# Shaping an antibody interface against Alba

The target is the DNA/RNA-binding protein Alba from Nitrososphaerota.

Target sequence: MILELNLSQKHLQSKETKSSKSPEERDVIFVGTKPIMTYVSATLTQLSTRPTVTIKARGKRITQAVDVSQMIVKRMDSVGYVISDVRISSDSLTSQDGKQRNVSTMEIDISKE

Starting antibody Fv, with heavy chain (HC) and light chain (LC) each numbered sequentially: VH: QVQLTESGPGLVAPSQSLSITCTVSGFSLTDNDMHWVRQPPGKGLEWLVVIWSNGNKNYNSALKSRLSISKDNSKSQVFLKMNSLQTDDTAMYYCARELYDGYWGQGTTLTVSS VL: DIELTQSPATLSVTPGDSVSLSCRASQSIELFLHWYQQKSHESPRLLIKYAKFSMSGIPSRFSGSGSGTDFTLSINSVETEDFGMYFCQQMYTPPFTFGGGTKLEIK

Here is the predicted structure of the unmutated complex.
Amino acid sequence: MILELNLSQKHLQSKETKSSKSPEERDVIFVGTKPIMTYVSATLTQLSTRPTVTIKARGKRITQAVDVSQMIVKRMDSVGYVISDVRISSDSLTSQDGKQRNVSTMEIDISKE
Amino acid sequence: QVQLTESGPGLVAPSQSLSITCTVSGFSLTDNDMHWVRQPPGKGLEWLVVIWSNGNKNYNSALKSRLSISKDNSKSQVFLKMNSLQTDDTAMYYCARELYDGYWGQGTTLTVSS
Amino acid sequence: DIELTQSPATLSVTPGDSVSLSCRASQSIELFLHWYQQKSHESPRLLIKYAKFSMSGIPSRFSGSGSGTDFTLSINSVETEDFGMYFCQQMYTPPFTFGGGTKLEIK
Repeated sequence: MILELNLSQKHLQSKETKSSKSPEERDVIFVGTKPIMTYVSATLTQLSTRPTVTIKARGKRITQAVDVSQMIVKRMDSVGYVISDVRISSDSLTSQDGKQRNVSTMEIDISKE
Repeated sequence: QVQLTESGPGLVAPSQSLSITCTVSGFSLTDNDMHWVRQPPGKGLEWLVVIWSNGNKNYNSALKSRLSISKDNSKSQVFLKMNSLQTDDTAMYYCARELYDGYWGQGTTLTVSS
Repeated sequence: DIELTQSPATLSVTPGDSVSLSCRASQSIELFLHWYQQKSHESPRLLIKYAKFSMSGIPSRFSGSGSGTDFTLSINSVETEDFGMYFCQQMYTPPFTFGGGTKLEIK
């Protein structure tokens, strides 16, 4: 069950996005199209300074968010980190074609028990 | 409870081959990666090899021509083989699980001497 | 291969002193660095994983810091049981190399 990502932990550099985020949003990891270990590394980095980190995903990225959370717990359960909450919802978004569509969302909190 | 135990021949002559076994309990080799690490007397730790849970392998670059690793999932055993032994292969040999969870065996000593 | 350089090679201190042990990587390993303690005649003991996360049961006087290429293990108020060898190891990419070690010894 160990992901092959541990064999060749090649991490693509993230393209920086220019955004203004509040301090609370810095403990949120949005799962997109990067390699899973990029999100694992980012989550571990934030857990080193934050009591709780939230992993968020929409649509088909929800599977990857679960995978990231499970890899974190496997690596960090010996130091007391657990999934402390899971929230699911549906957002109404405007697609590039101008139509409103509902998209499933998931938020997963990881914190020290 | 997780346990790892190394066993090997203790003393071998130069040019012979080493075969060391790591026997594990309390977890499955199909779910966990296993590593070998050695330590010459009075010296530092040298990582040798990993066998991943799926059976893939990575080797220490300098030693890969002489190393092989295999496992028997049903017997909970991991096997390290090293060919063409020389006196500087004298070391304590450890097996370890995952490396991020802190489970190491007690080690087994190999002395390579005529 | 990623080279880890530990310094100093030897650190002589009196119990009660606070110390810092350095590990420098030849390229960025992000936070994928582990710290081990090894006492005479024992297997290595994992102290800190992923640069900053203390293992359960490790005294709070031990802490880790750094990311990228520069990493530090700090021991606040060294106790007599802390003397021994300390190794860093990178788990960023195989081969998973160790540093050469720092010996912490009584002055």

All structures and outcomes here are computed predictions, untested by experiment.

## HC CDR2 and the aromatic side chains

Trial 1 mutates HC S to L at position 53 and LC Y to M at position 92. For predicted binding, the pair is likely a wash. Neither original residue holds a steady contact, and of the replacements, HC L53 only grazes target K74. The starting design remains the parent, the best design so far, on which each trial builds.

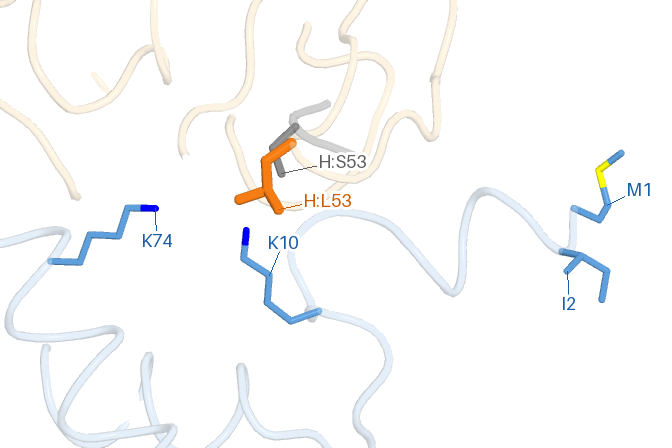
HC S to L at position 53 with target M1, I2, K10 and K74, showing the old side chain in gray, the new in orange and the target residues in blue. Only one of the repeated predictions is pictured each time, with dashes for its possible hydrogen bonds; the description keeps to bonds found in a majority of the models.

Trial 2 combines HC S to H at position 53 and Y to W at position 100 with LC F to N at position 53 and Y to I at position 92. The variant is predicted to bind far worse than the parent. In the parent, HC Y100 rests against target R75, and LC F53 fits among target L44, L47, S48, M76 and Y81. A small polar amide plausibly suits that largely hydrophobic patch poorly, but the variant cannot be placed reliably, and no mutation is isolated.

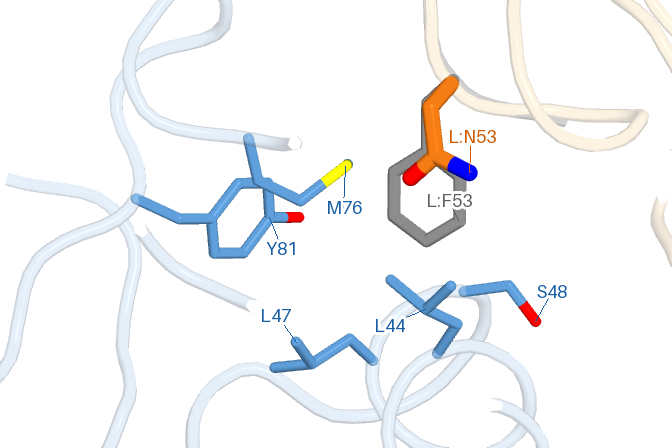
LC F to N at position 53, overlaid on the parent's pose, with target L44, L47, S48, M76 and Y81.

Trial 3 evaluates HC N to W at position 58, and the computed call is strongly unfavorable. HC N58 has no lasting contact with Alba, yet the variant's binding position becomes uncertain. The contacts do not explain the loss.

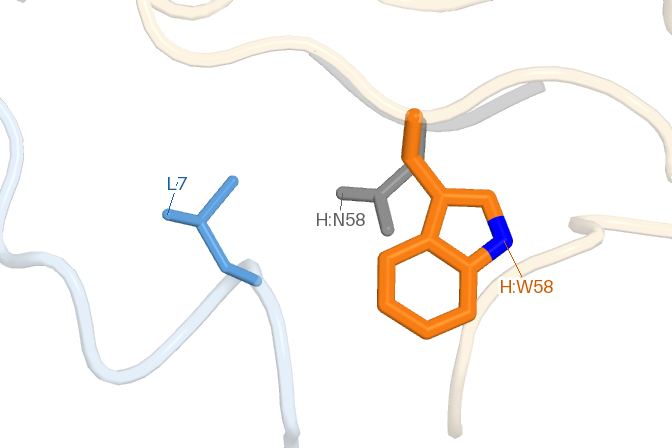
HC N to W at position 58, overlaid on the parent's pose, with target L7.

Trial 4 makes HC W to Y at position 52, plus LC Y to F at position 50, F to H at position 53 and Y to H at position 92. These are expected to leave the antibody much less able to bind. The parent's LC Y50 lies against target L44, R75 and M76 and hydrogen-bonds to R75. Phenylalanine lacks its hydroxyl, while histidine makes LC position 53 more polar. Either could hurt, though there is no dependable model of this complex to check.

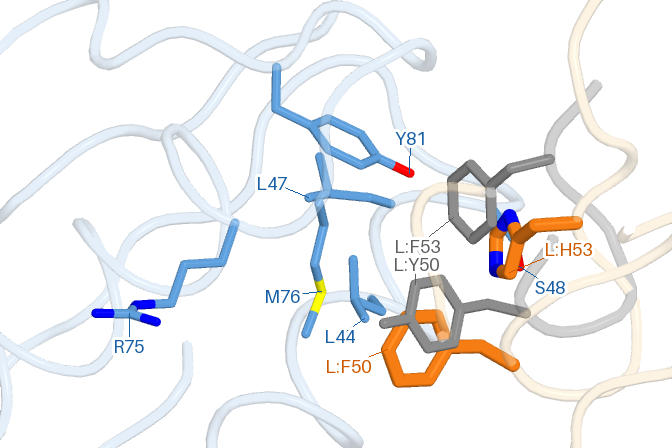
LC Y to F at position 50 and F to H at position 53, with target L44, L47, S48, R75, M76 and Y81.

## LC CDR2 against the target's helices

Trial 5, LC K to Q at position 52, is likely a setback for modelled binding. The lysine lies against target S48, which glutamine scarcely reaches. Since this is the only mutation, a reasonable inference is that lysine's length matters, although its charge may also contribute.

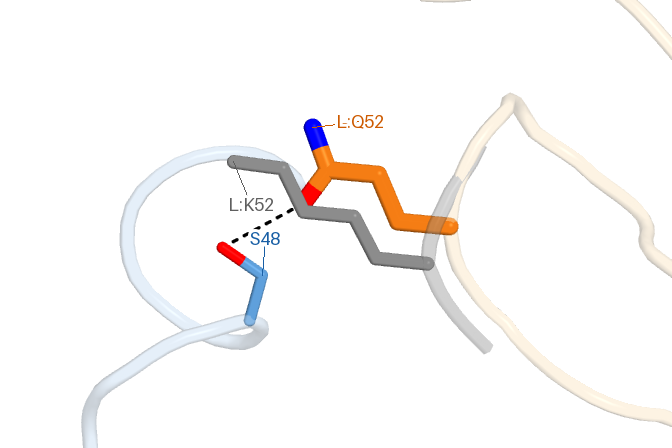
LC K to Q at position 52, with target S48.

Trial 6 joins HC D to S at position 31 and N to G at position 56 with LC F to W at position 53 and Y to K at position 92. The variant is predicted to be about as good a binder as the parent, which stays. LC W53 keeps the phenylalanine's contacts and adds target V79, so this patch appears to accept a larger ring. HC S31 retains a backbone hydrogen bond to target K74, a kind of bond that can survive a change of side chain. The other two positions form no steady contact.

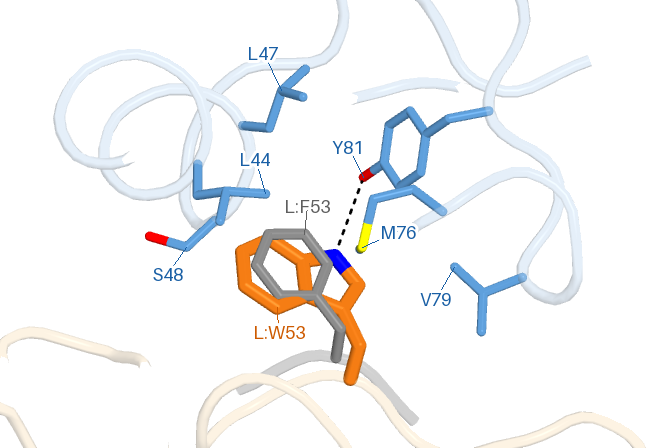
LC F to W at position 53, with target L44, L47, S48, M76, V79 and Y81.

Trial 7 tests HC Y to G at position 100 with LC L to F at position 31, F to W at position 53 and S to Y at position 54. The prediction is strongly unfavorable. Glycine removes the ring that meets target R75. Bulkier residues replace LC L31, which sits against target L44 and T45, and LC S54, which brushes target V79. LC W53 is tolerated in trial 6, so suspicion falls on its companions, but no reliable arrangement emerges to settle the matter.

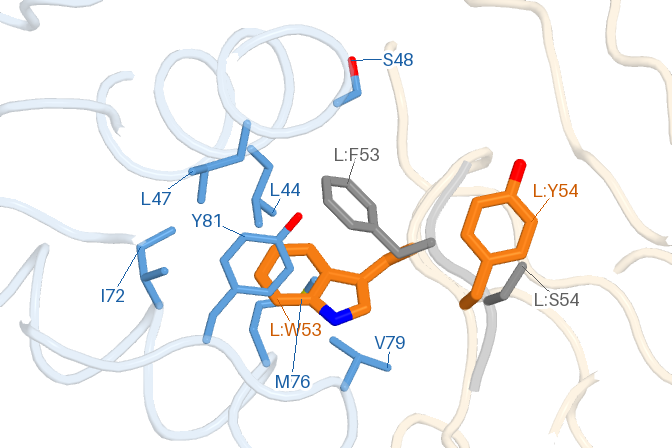
LC F to W at position 53 and S to Y at position 54, overlaid on the parent's pose, with target residues including L44, L47, M76, V79 and Y81.

## The HC loops and LC CDR3

Trial 8, HC W to H at position 52, is expected to leave the antibody better able to bind Alba. Histidine is smaller and more polar, but neither residue steadily touches the target, so the contacts offer no explanation. This variant becomes the parent.

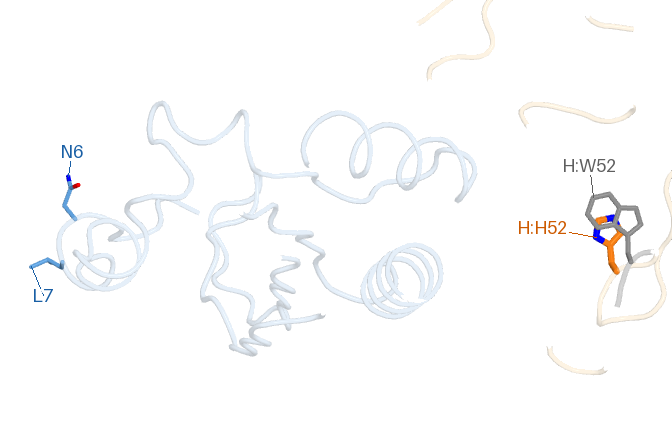
HC W to H at position 52, with target N6 and L7.

Trial 9 pairs HC D to N at position 31 with LC Y to M at position 92, and is likely an improvement in predicted binding. HC position 31 loses its negative charge and keeps its backbone hydrogen bond to target K74, while LC position 92 still has no stable contact. Nothing in these contacts accounts for the gain, and neither mutation is tested alone. Both are carried forward.

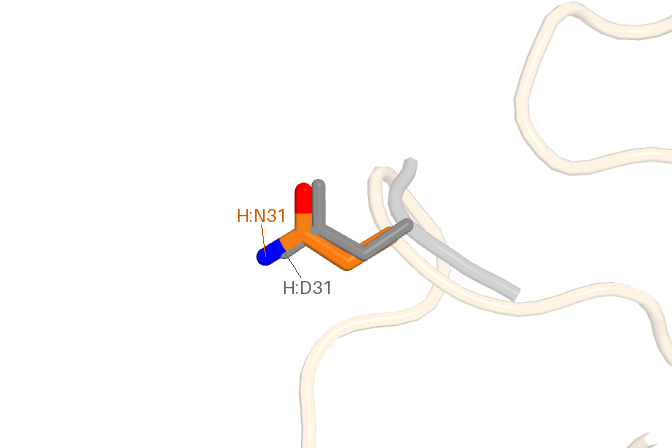
HC D to N at position 31, with no target residue close enough to draw.

Trial 10 makes LC T to S at position 93, and the variant is computed to bind about as well as the parent. It removes a methyl group from a CDR3 residue that has no steady hold on Alba in either form. The parent is unchanged.

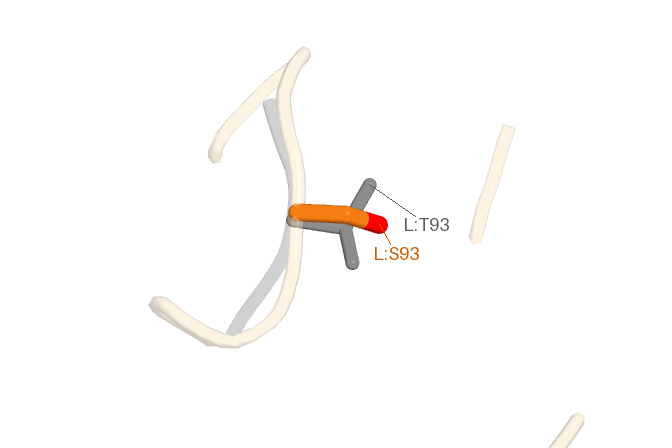
LC T to S at position 93, with no target residue in drawing range.

## The LC around target S41 and S78

Trial 11 evaluates LC E to Y at position 30 and M to Y at position 55, and the computed call is strongly unfavorable. At LC position 30, a hydrogen bond to target S41 gives way to simple packing, and the unmutated LC Y50 loses its hydrogen bond to target R75. LC Y55 does press on target S78, which the methionine only skims, and LC F53 gains target V79. The added packing apparently fails to make up for the lost hydrogen bonds.

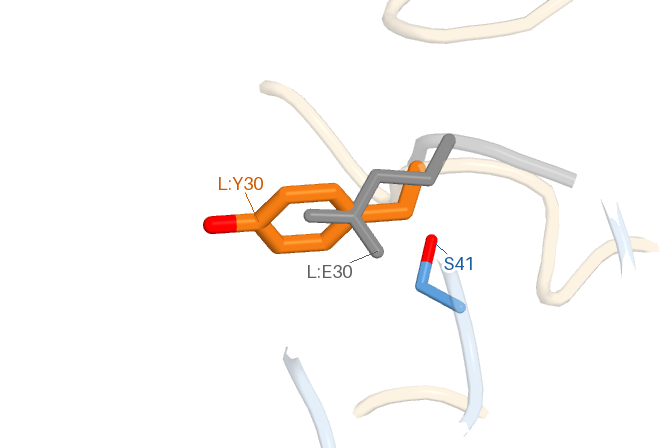
LC E to Y at position 30, with target S41.

Trial 12 combines HC D to N at position 33 with LC K to N at position 49, M to L at position 55 and M to E at position 91. The set is expected to leave the antibody better able to bind, and it becomes the parent.

Where LC M91 has no steady contact, E91 forms a salt bridge with the positively charged target R75. In the framework, LC N49 keeps the lysine's hydrogen bond to the backbone of target R75 but gives up its contacts with target S78 and V79. Neighbors take these over: LC L55 settles against S78, LC S56 hydrogen-bonds to that residue's backbone, and LC F53 reaches V79. HC position 33 has no steady contact either way. Better charge pairing and a closer CDR2 fit may both help, but their shares cannot be separated.

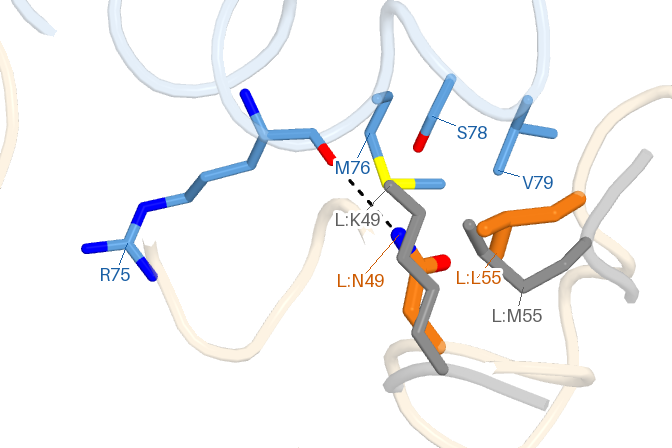
LC K to N at position 49 and M to L at position 55, with target R75, M76, S78 and V79.

Trial 13, LC S to R at position 54, is likely a wash for predicted binding. Despite its length and charge, arginine only brushes target V79, just as serine does. The parent keeps serine.

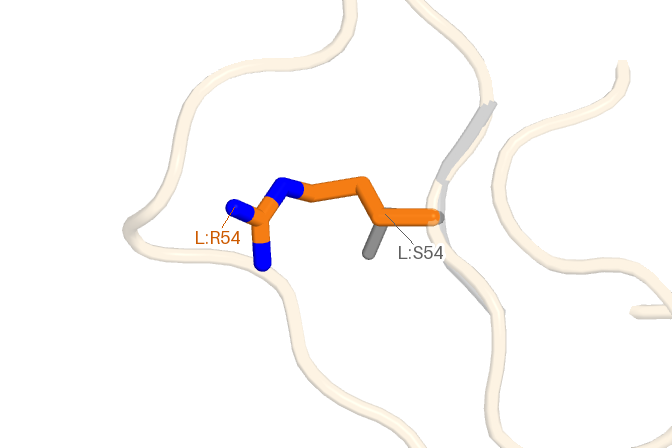
LC S to R at position 54, with no target residue near enough to show.

Trial 14 makes HC Y to I at position 100, plus LC Y to W at position 50, L to A at position 55 and S to Y at position 56. The variant is predicted to be a far worse binder than the parent. Every mutation alters a contact residue: HC Y100 now lies against target K74 and R75, LC Y50 engages target L44, R75 and M76, and LC L55 and S56 hold target S78. Disturbing this cluster plausibly explains the loss, though the variant's placement is too uncertain to say how.

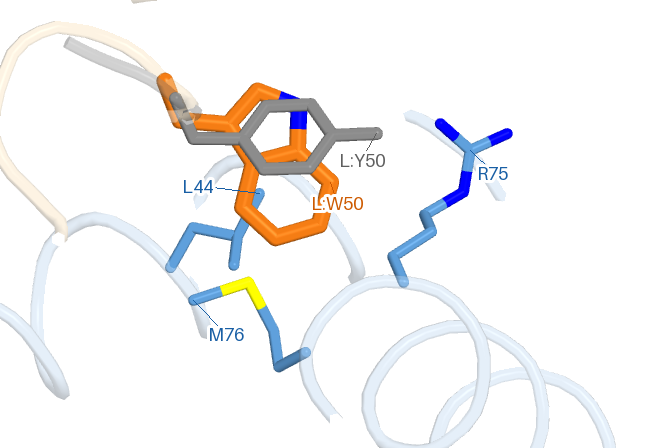
LC Y to W at position 50, overlaid on the parent's pose, with target L44, R75 and M76.

Trial 15 tests LC S to R at position 54 with LC F to L at position 96, and the computed call is neutral. LC R54 again only grazes target V79, and LC position 96 has no steady contact before or after. LC K52 loses its packing against target S48 without evident cost, so that contact alone may not explain trial 5. The parent stays.

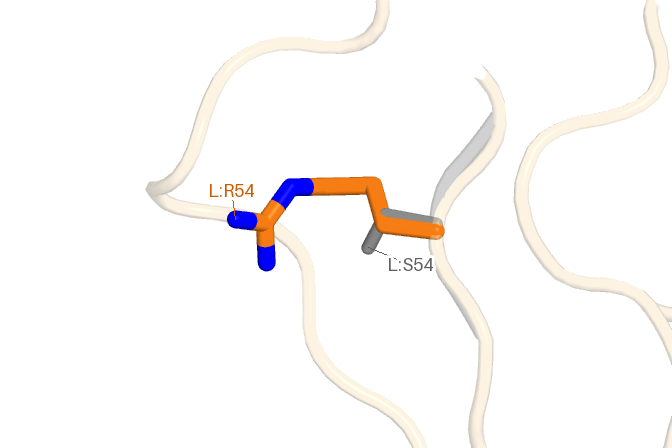
LC S to R at position 54, with the parent overlaid on the variant's pose and no target residue close enough to draw.

## The interface as a whole

The best design comes from trial 12 and carries the mutations of trials 8, 9 and 12: HC N31, N33 and H52, and LC N49, L55, E91 and M92. It is predicted to bind far better than the start, with a confidently modelled interface.

Final sequence: VH: QVQLTESGPGLVAPSQSLSITCTVSGFSLTNNNMHWVRQPPGKGLEWLVVIHSNGNKNYNSALKSRLSISKDNSKSQVFLKMNSLQTDDTAMYYCARELYDGYWGQGTTLTVSS VL: DIELTQSPATLSVTPGDSVSLSCRASQSIELFLHWYQQKSHESPRLLINYAKFSLSGIPSRFSGSGSGTDFTLSINSVETEDFGMYFCQQEMTPPFTFGGGTKLEIK

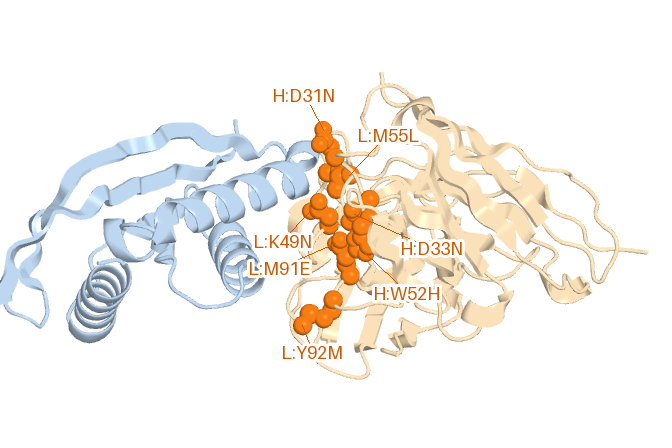
The final complex, with Alba in pale blue, the antibody in pale orange and side chains that differ from the start as orange spheres.

The predictions favor an interface carried mainly by the LC against Alba's helices. LC position 53 suits a large hydrophobic ring, F or possibly W, against target L47, M76, V79 and Y81, while LC Y50 supplies both a ring and a hydrogen bond to target R75. LC L31 and F32 add nonpolar packing along target M37 to T45, LC E30 offers a polar partner for target S41, and lysine is preferred to glutamine at LC position 52.

Around the target's basic K74 and R75, the favored design supplies acidic partners, HC E98 and LC E91 respectively, with the ring of HC Y100 against both and hydrogen bonds from HC N31 and LC N49. The modestly sized LC L55 and S56 fit against target S78.

The predictions argue against polar replacements for LC F53, removing the ring of HC Y100, and trading hydrogen bonds for bulk, though each warning rests on combined mutations. Positions without steady contacts matter too: the predictions favor histidine over tryptophan at HC position 52, and strongly disfavor tryptophan at HC position 58.